Student: What is the target?

Tutor: It is an AMP-binding enzyme C-terminal domain-containing protein from Paenibacillaceae, possibly just one domain of it.

Student: Here are the starting sequences.

Target: MGCFDQDGYLYLLDRNKDMIIVNGANVYCSEVEAALSKHPLIVEIAVIGTPLPVEGEEVTAVVVLAPGSKLTIGQLQAFVQDRIAPHKIPTRMEIVESLARTSVGKIDKAAIRRPFWAGRTRMIN

Minibinder, 67 residues: SERMRKLLGMAINFLRMAENFSEEVEILIEMIREGEDEEEILEQIEMLKKRAKILERMIEDMIKELQ

Where do they meet?

Tutor: The binder's first two helices lie against the target's helical stretch from Ile73 to Gln81 and nearby residues, including Asn23, Thr72, Ile89 and Thr91. All structures and effects here come from computer predictions, with no experiment to confirm them.

Student: Take N13Q+K50Q. Binder Asn13 grazes the target around Val22, Pro86 and Thr91, and Lys50 brushes target Gln81.

Tutor: The pair is predicted to weaken binding. No reliable pose emerges, and either substitution could be responsible.

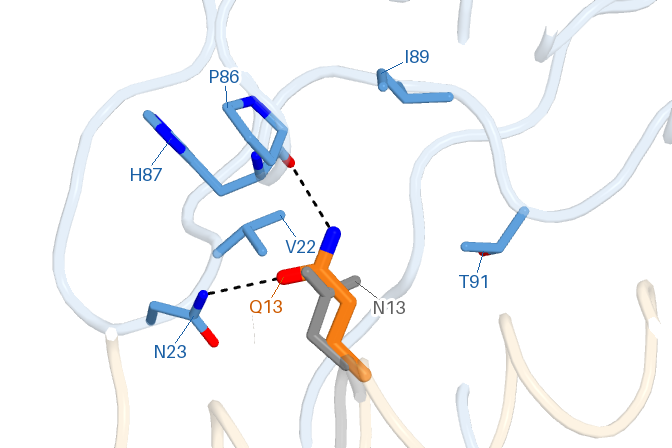
N13Q near target Val22, Pro86 and Thr91, with the old side chain gray, the new one orange and target residues blue. The close-ups each come from a single predicted structure, whose polar contacts are dashed; some don't hold up in repeat predictions, and the text doesn't count them.

Student: And E23L+E24Q? Binder Glu23 skims target Ile73, while Glu24 hydrogen-bonds to target Thr72 and the backbone of Gly74.

Tutor: The predicted effect is strongly negative, and the binder's placement becomes uncertain. Losing Glu24's carboxylate may spoil those bonds, though Leu23 could contribute.

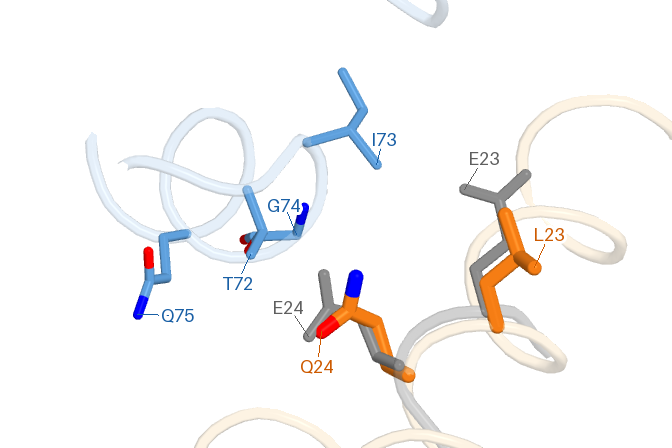
E23L+E24Q, overlaid on the earlier pose, near target Thr72, Ile73 and Gly74.

Student: What about I12Y? Binder Ile12 only just reaches target Leu52.

Tutor: It is predicted to be harmless, without helping. Tyrosine grazes target Val54 instead, so the position seems peripheral.

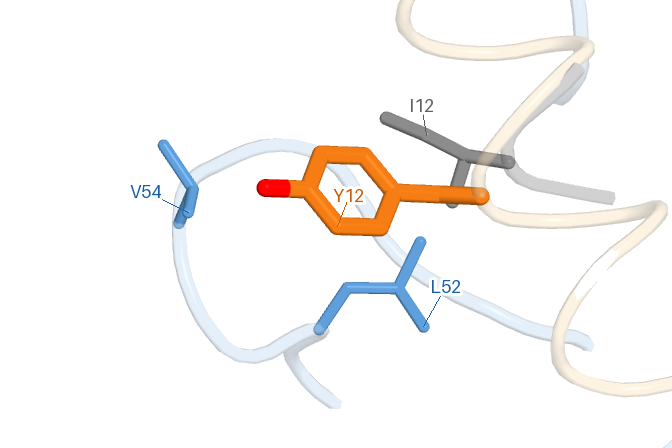
I12Y near target Leu52 and Val54.

Student: M58Y replaces a methionine that lightly touches target Pro86.

Tutor: The predicted effect is neutral. Tyrosine hydrogen-bonds to target Asn23 and rests on His87, but binder Met17 loses target Thr91, perhaps cancelling the gain.

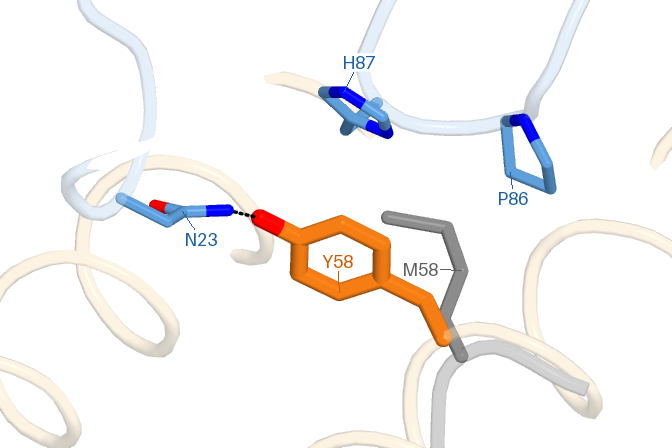
M58Y near target Asn23, Pro86 and His87.

Student: How about K6V+K50T? These lysines brush target Asn23 and Gln81, respectively.

Tutor: Together they are predicted to destabilize the complex, leaving no dependable pose. Two positive charges disappear, and their effects cannot be separated.

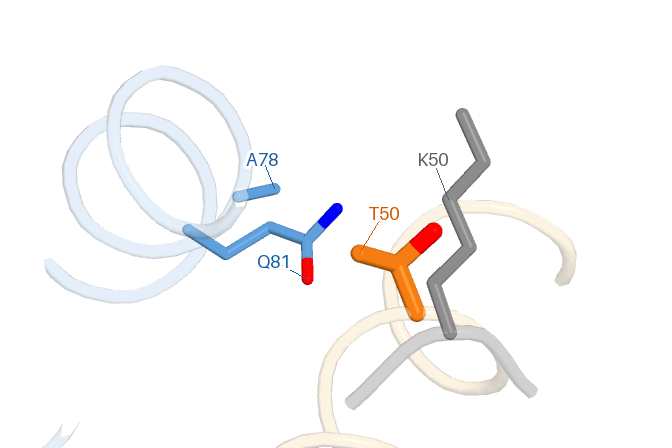
K50T near target Ala78 and Gln81.

Student: Does K50H alone change much, given that light touch on target Gln81?

Tutor: It is predicted to be harmful, and the docking is unclear. Lysine's charge or flexible reach may matter more than its faint contact suggests.

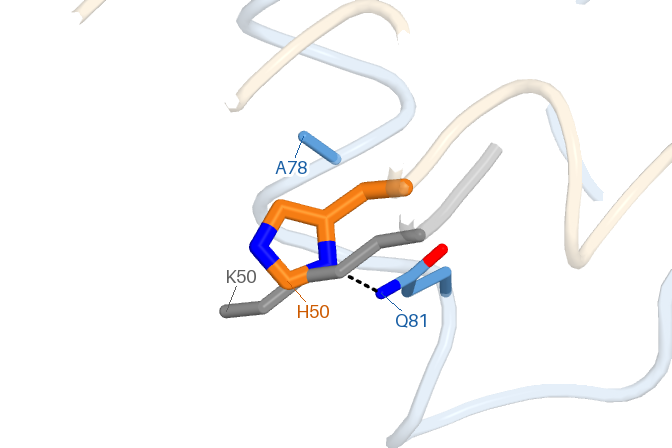
K50H near target Ala78 and Gln81.

Student: E24N changes only the glutamate bonded to target Thr72 and Gly74.

Tutor: That is predicted to weaken binding sharply, with no trustworthy pose. Shorter and uncharged, asparagine probably cannot reproduce those hydrogen bonds.

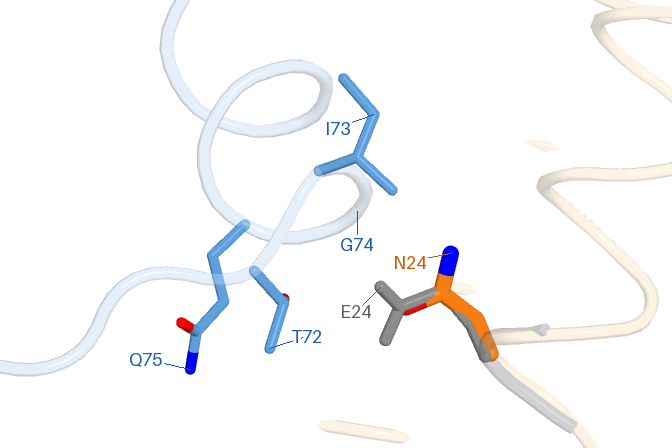
E24N near target Thr72 and Gly74.

Student: E23R reverses the charge on the binder residue skimming target Ile73.

Tutor: The predicted effect is negative. The binder has no clear placement, and so slight an original contact does not explain why.

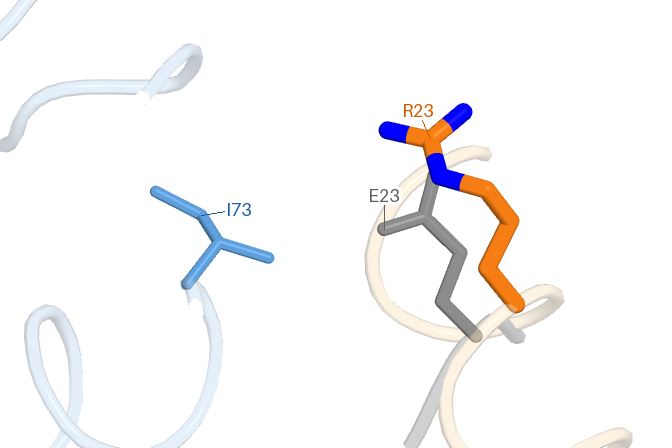
E23R near target Ile73.

Student: What does K50Y do to the lysine beside target Gln81?

Tutor: It is predicted to destabilize the complex severely, and no convincing pose remains. Every replacement so far removes lysine's charge, and a bulky ring may add crowding.

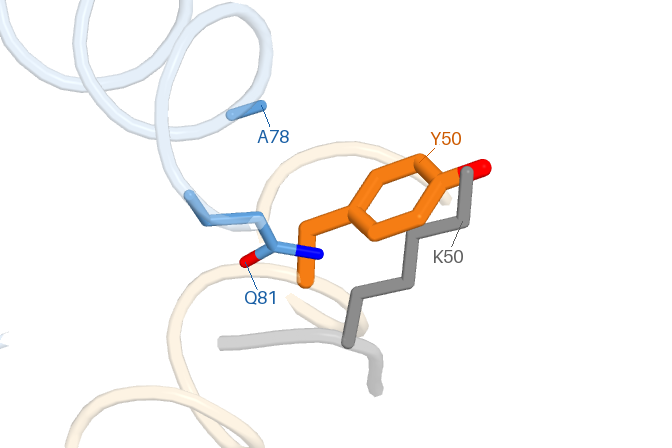
K50Y near target Ala78 and Gln81.

Student: Now I27R, where the isoleucine leans on target Thr72.

Tutor: This variant is predicted to strengthen binding and replaces the starting design as the incumbent. Arginine keeps the Thr72 contact, and binder Ile54 gains target Ile89. A long side chain with a polar tip may suit this polar edge.

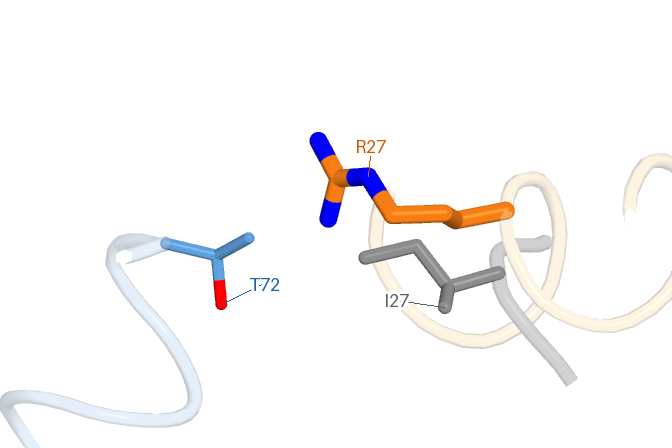
I27R near target Thr72.

Student: On that background, consider E24N+I54T. Glu24 bonds to target Thr72 and Gly74, and Ile54 sits against target Gln77, Gln81 and Ile89.

Tutor: The combination is predicted to be very harmful, with the pose unresolved. E24N alone had a similar predicted effect, so this says little about Thr54.

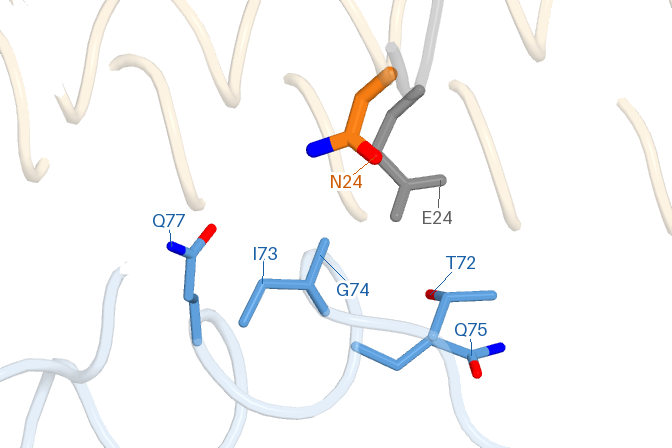
E24N near target Thr72, Gly74 and Gln77.

Student: And N13F+L15K? Binder Asn13 now rests on target Val22, while Leu15 has no lasting target contact.

Tutor: The pair is predicted to stabilize the complex and becomes the incumbent. Phenylalanine covers target Val22, Pro86, His87 and Thr91, while Lys15 makes no steady contact. Binder Asn20 gains target Ile73 and binder Lys50 forms a salt bridge with target Asp82, though binder Ile54 loses target Ile89. The ring's coverage might help, but so might trading an exposed leucine for lysine.

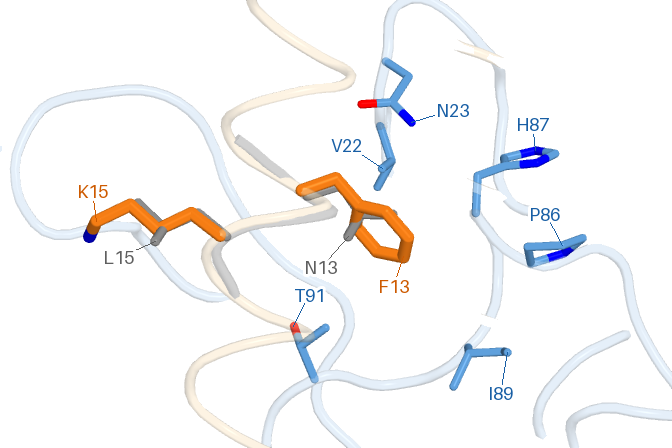
N13F+L15K, with target Val22, Pro86, His87 and Thr91.

Student: M10A trims a residue whose backbone hydrogen-bonds to target Asn23.

Tutor: Predicted binding is essentially unchanged, so Met10 stays. Alanine only brushes Asn23, suggesting that this bond contributes little.

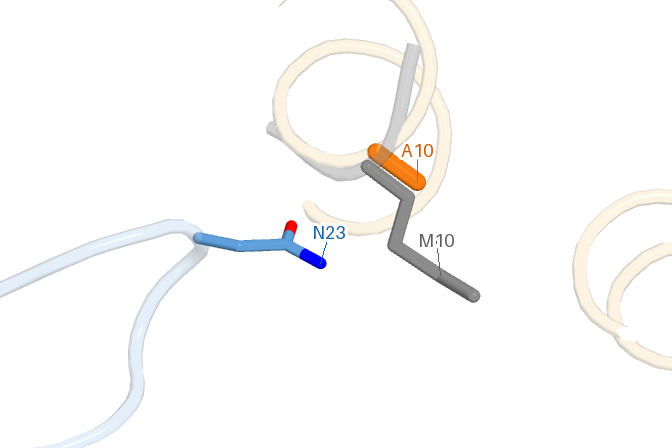
M10A near target Asn23.

Student: What of R51V? That arginine lies on target Gln77 and Ala78 and hydrogen-bonds to Gln81.

Tutor: It is predicted to strengthen binding greatly, giving a new incumbent. Valine settles on target Gly74. Binder Met17 and Ile54 gain target Gln77, and binder Met47 gains target Gln75. Meanwhile, binder Met17 loses target Ile89, and binder Lys50 loses hydrogen bonds to target Ala78 and Gln81. A compact side chain facing glycine probably lets the helices fit more snugly.

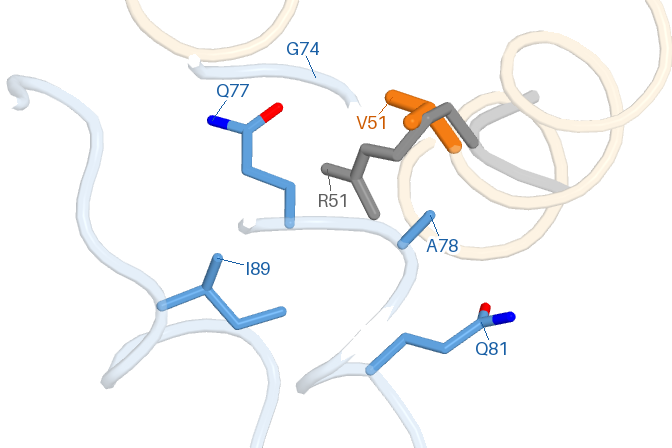
R51V near target Gly74, Gln77, Ala78 and Gln81.

Student: Then E24D+R57Y? Glu24 retains its bonds to target Thr72 and Gly74, and Arg57 grazes target Gln81.

Tutor: Here the predicted effect is negative. Aspartate only skims Thr72 and Gly74, and tyrosine finds no steady partner. Aspartate keeps the charge but is one carbon shorter, so reach probably matters, although Tyr57 may share the blame.

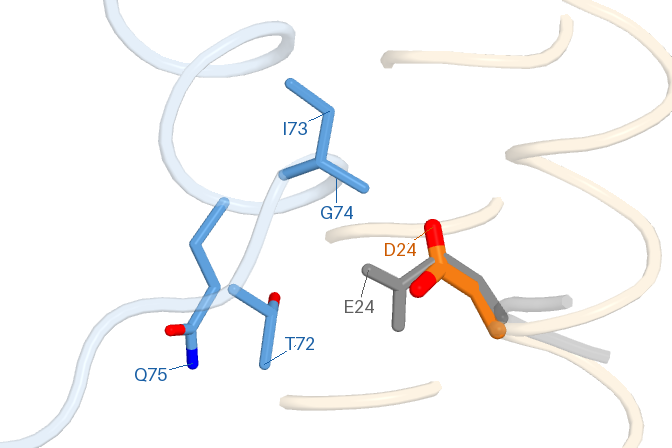
E24D near target Thr72 and Gly74.

Student: E24R puts a longer, positive side chain where glutamate bonds to target Thr72 and Gly74.

Tutor: That is predicted to destabilize the complex badly, and no credible pose appears. Arginine donates hydrogen bonds, whereas the target's Gly74 backbone NH presumably needs an acceptor.

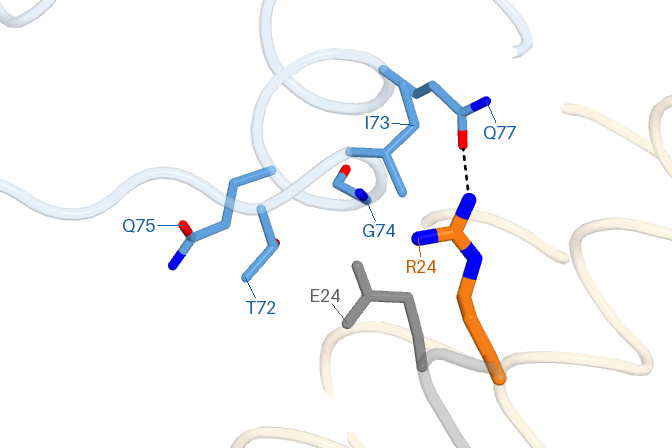
E24R near target Thr72 and Gly74.

Student: What happens with M47K? The methionine lies across target Gly74 and Gln75.

Tutor: It is predicted to be highly harmful, leaving the placement in doubt. Lysine likely brings a charge into a close fit that suits nonpolar methionine.

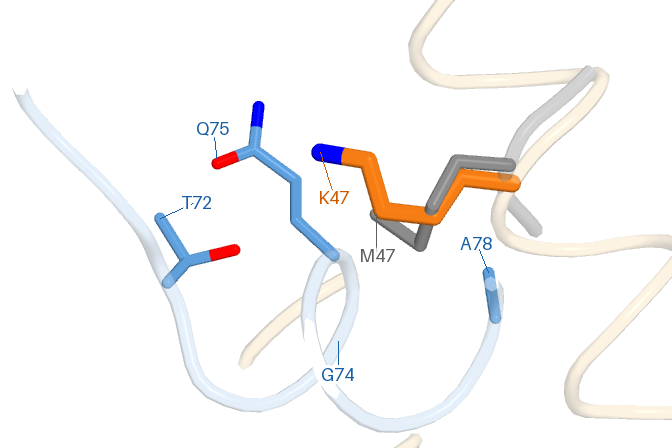
M47K near target Gly74 and Gln75.

Student: F13N restores asparagine where phenylalanine covers target Val22, Pro86, His87 and Thr91.

Tutor: The reversal is predicted to be helpful and is carried forward. Asparagine touches those residues and target Asn23 only lightly. Binder Met17 exchanges target Thr91 for Ile89, while binder Lys53 and Arg57 gain target Gln81 and Pro86, respectively. Removing the ring may let the rest settle. The earlier gain could have come from Lys15, or phenylalanine may have suited only the Arg51 background.

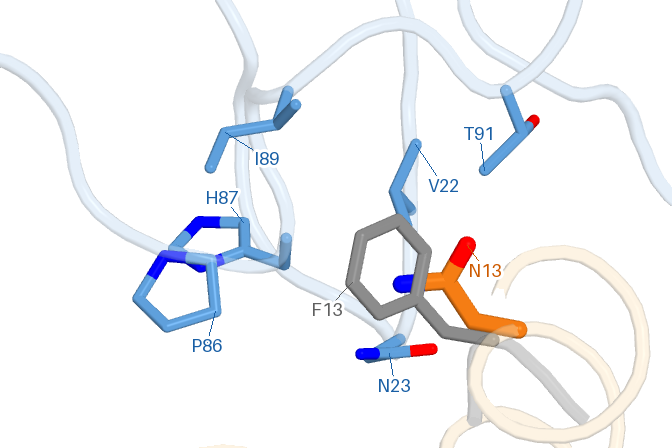
F13N near target Val22, Pro86, His87 and Thr91.

Student: Which design is best overall?

Tutor: That last variant, carrying L15K+I27R+R51V. It has a confidently modelled interface and is predicted to bind far better than the start.

Final binder: SERMRKLLGMAINFKRMAENFSEEVERLIEMIREGEDEEEILEQIEMLKKVAKILERMIEDMIKELQ

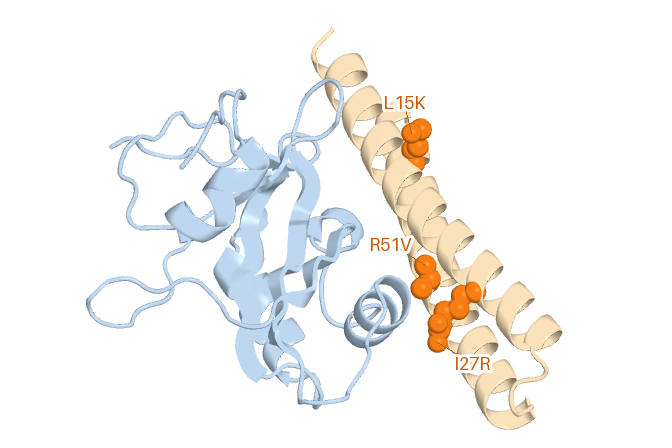
The final complex, with the target pale blue, the binder pale orange and side chains differing from the start as orange spheres.

Student: What does this target want from a binder?

Tutor: The predictions favor glutamate at binder position 24, with the reach and charge to bond to target Thr72 and Gly74. They also favor nonpolar Met47 and compact Val51 against target Gly74, Arg27 on target Thr72, and Lys50 beside target Ala78 and Gln81. In this setting, they prefer asparagine to phenylalanine at binder position 13.

Binder Arg16 forms a salt bridge with target Glu58, binder Asn20 hydrogen-bonds to target Gln77 and Thr91, and binder Met17 and Ile54 pack against target Gln77 and Ile89, though none was varied alone. Binder positions 10, 12 and 58 look tolerant. The predictions argue against shortening Glu24 or changing its charge, replacing Lys50, and placing lysine at 47 or arginine at 23 or 51.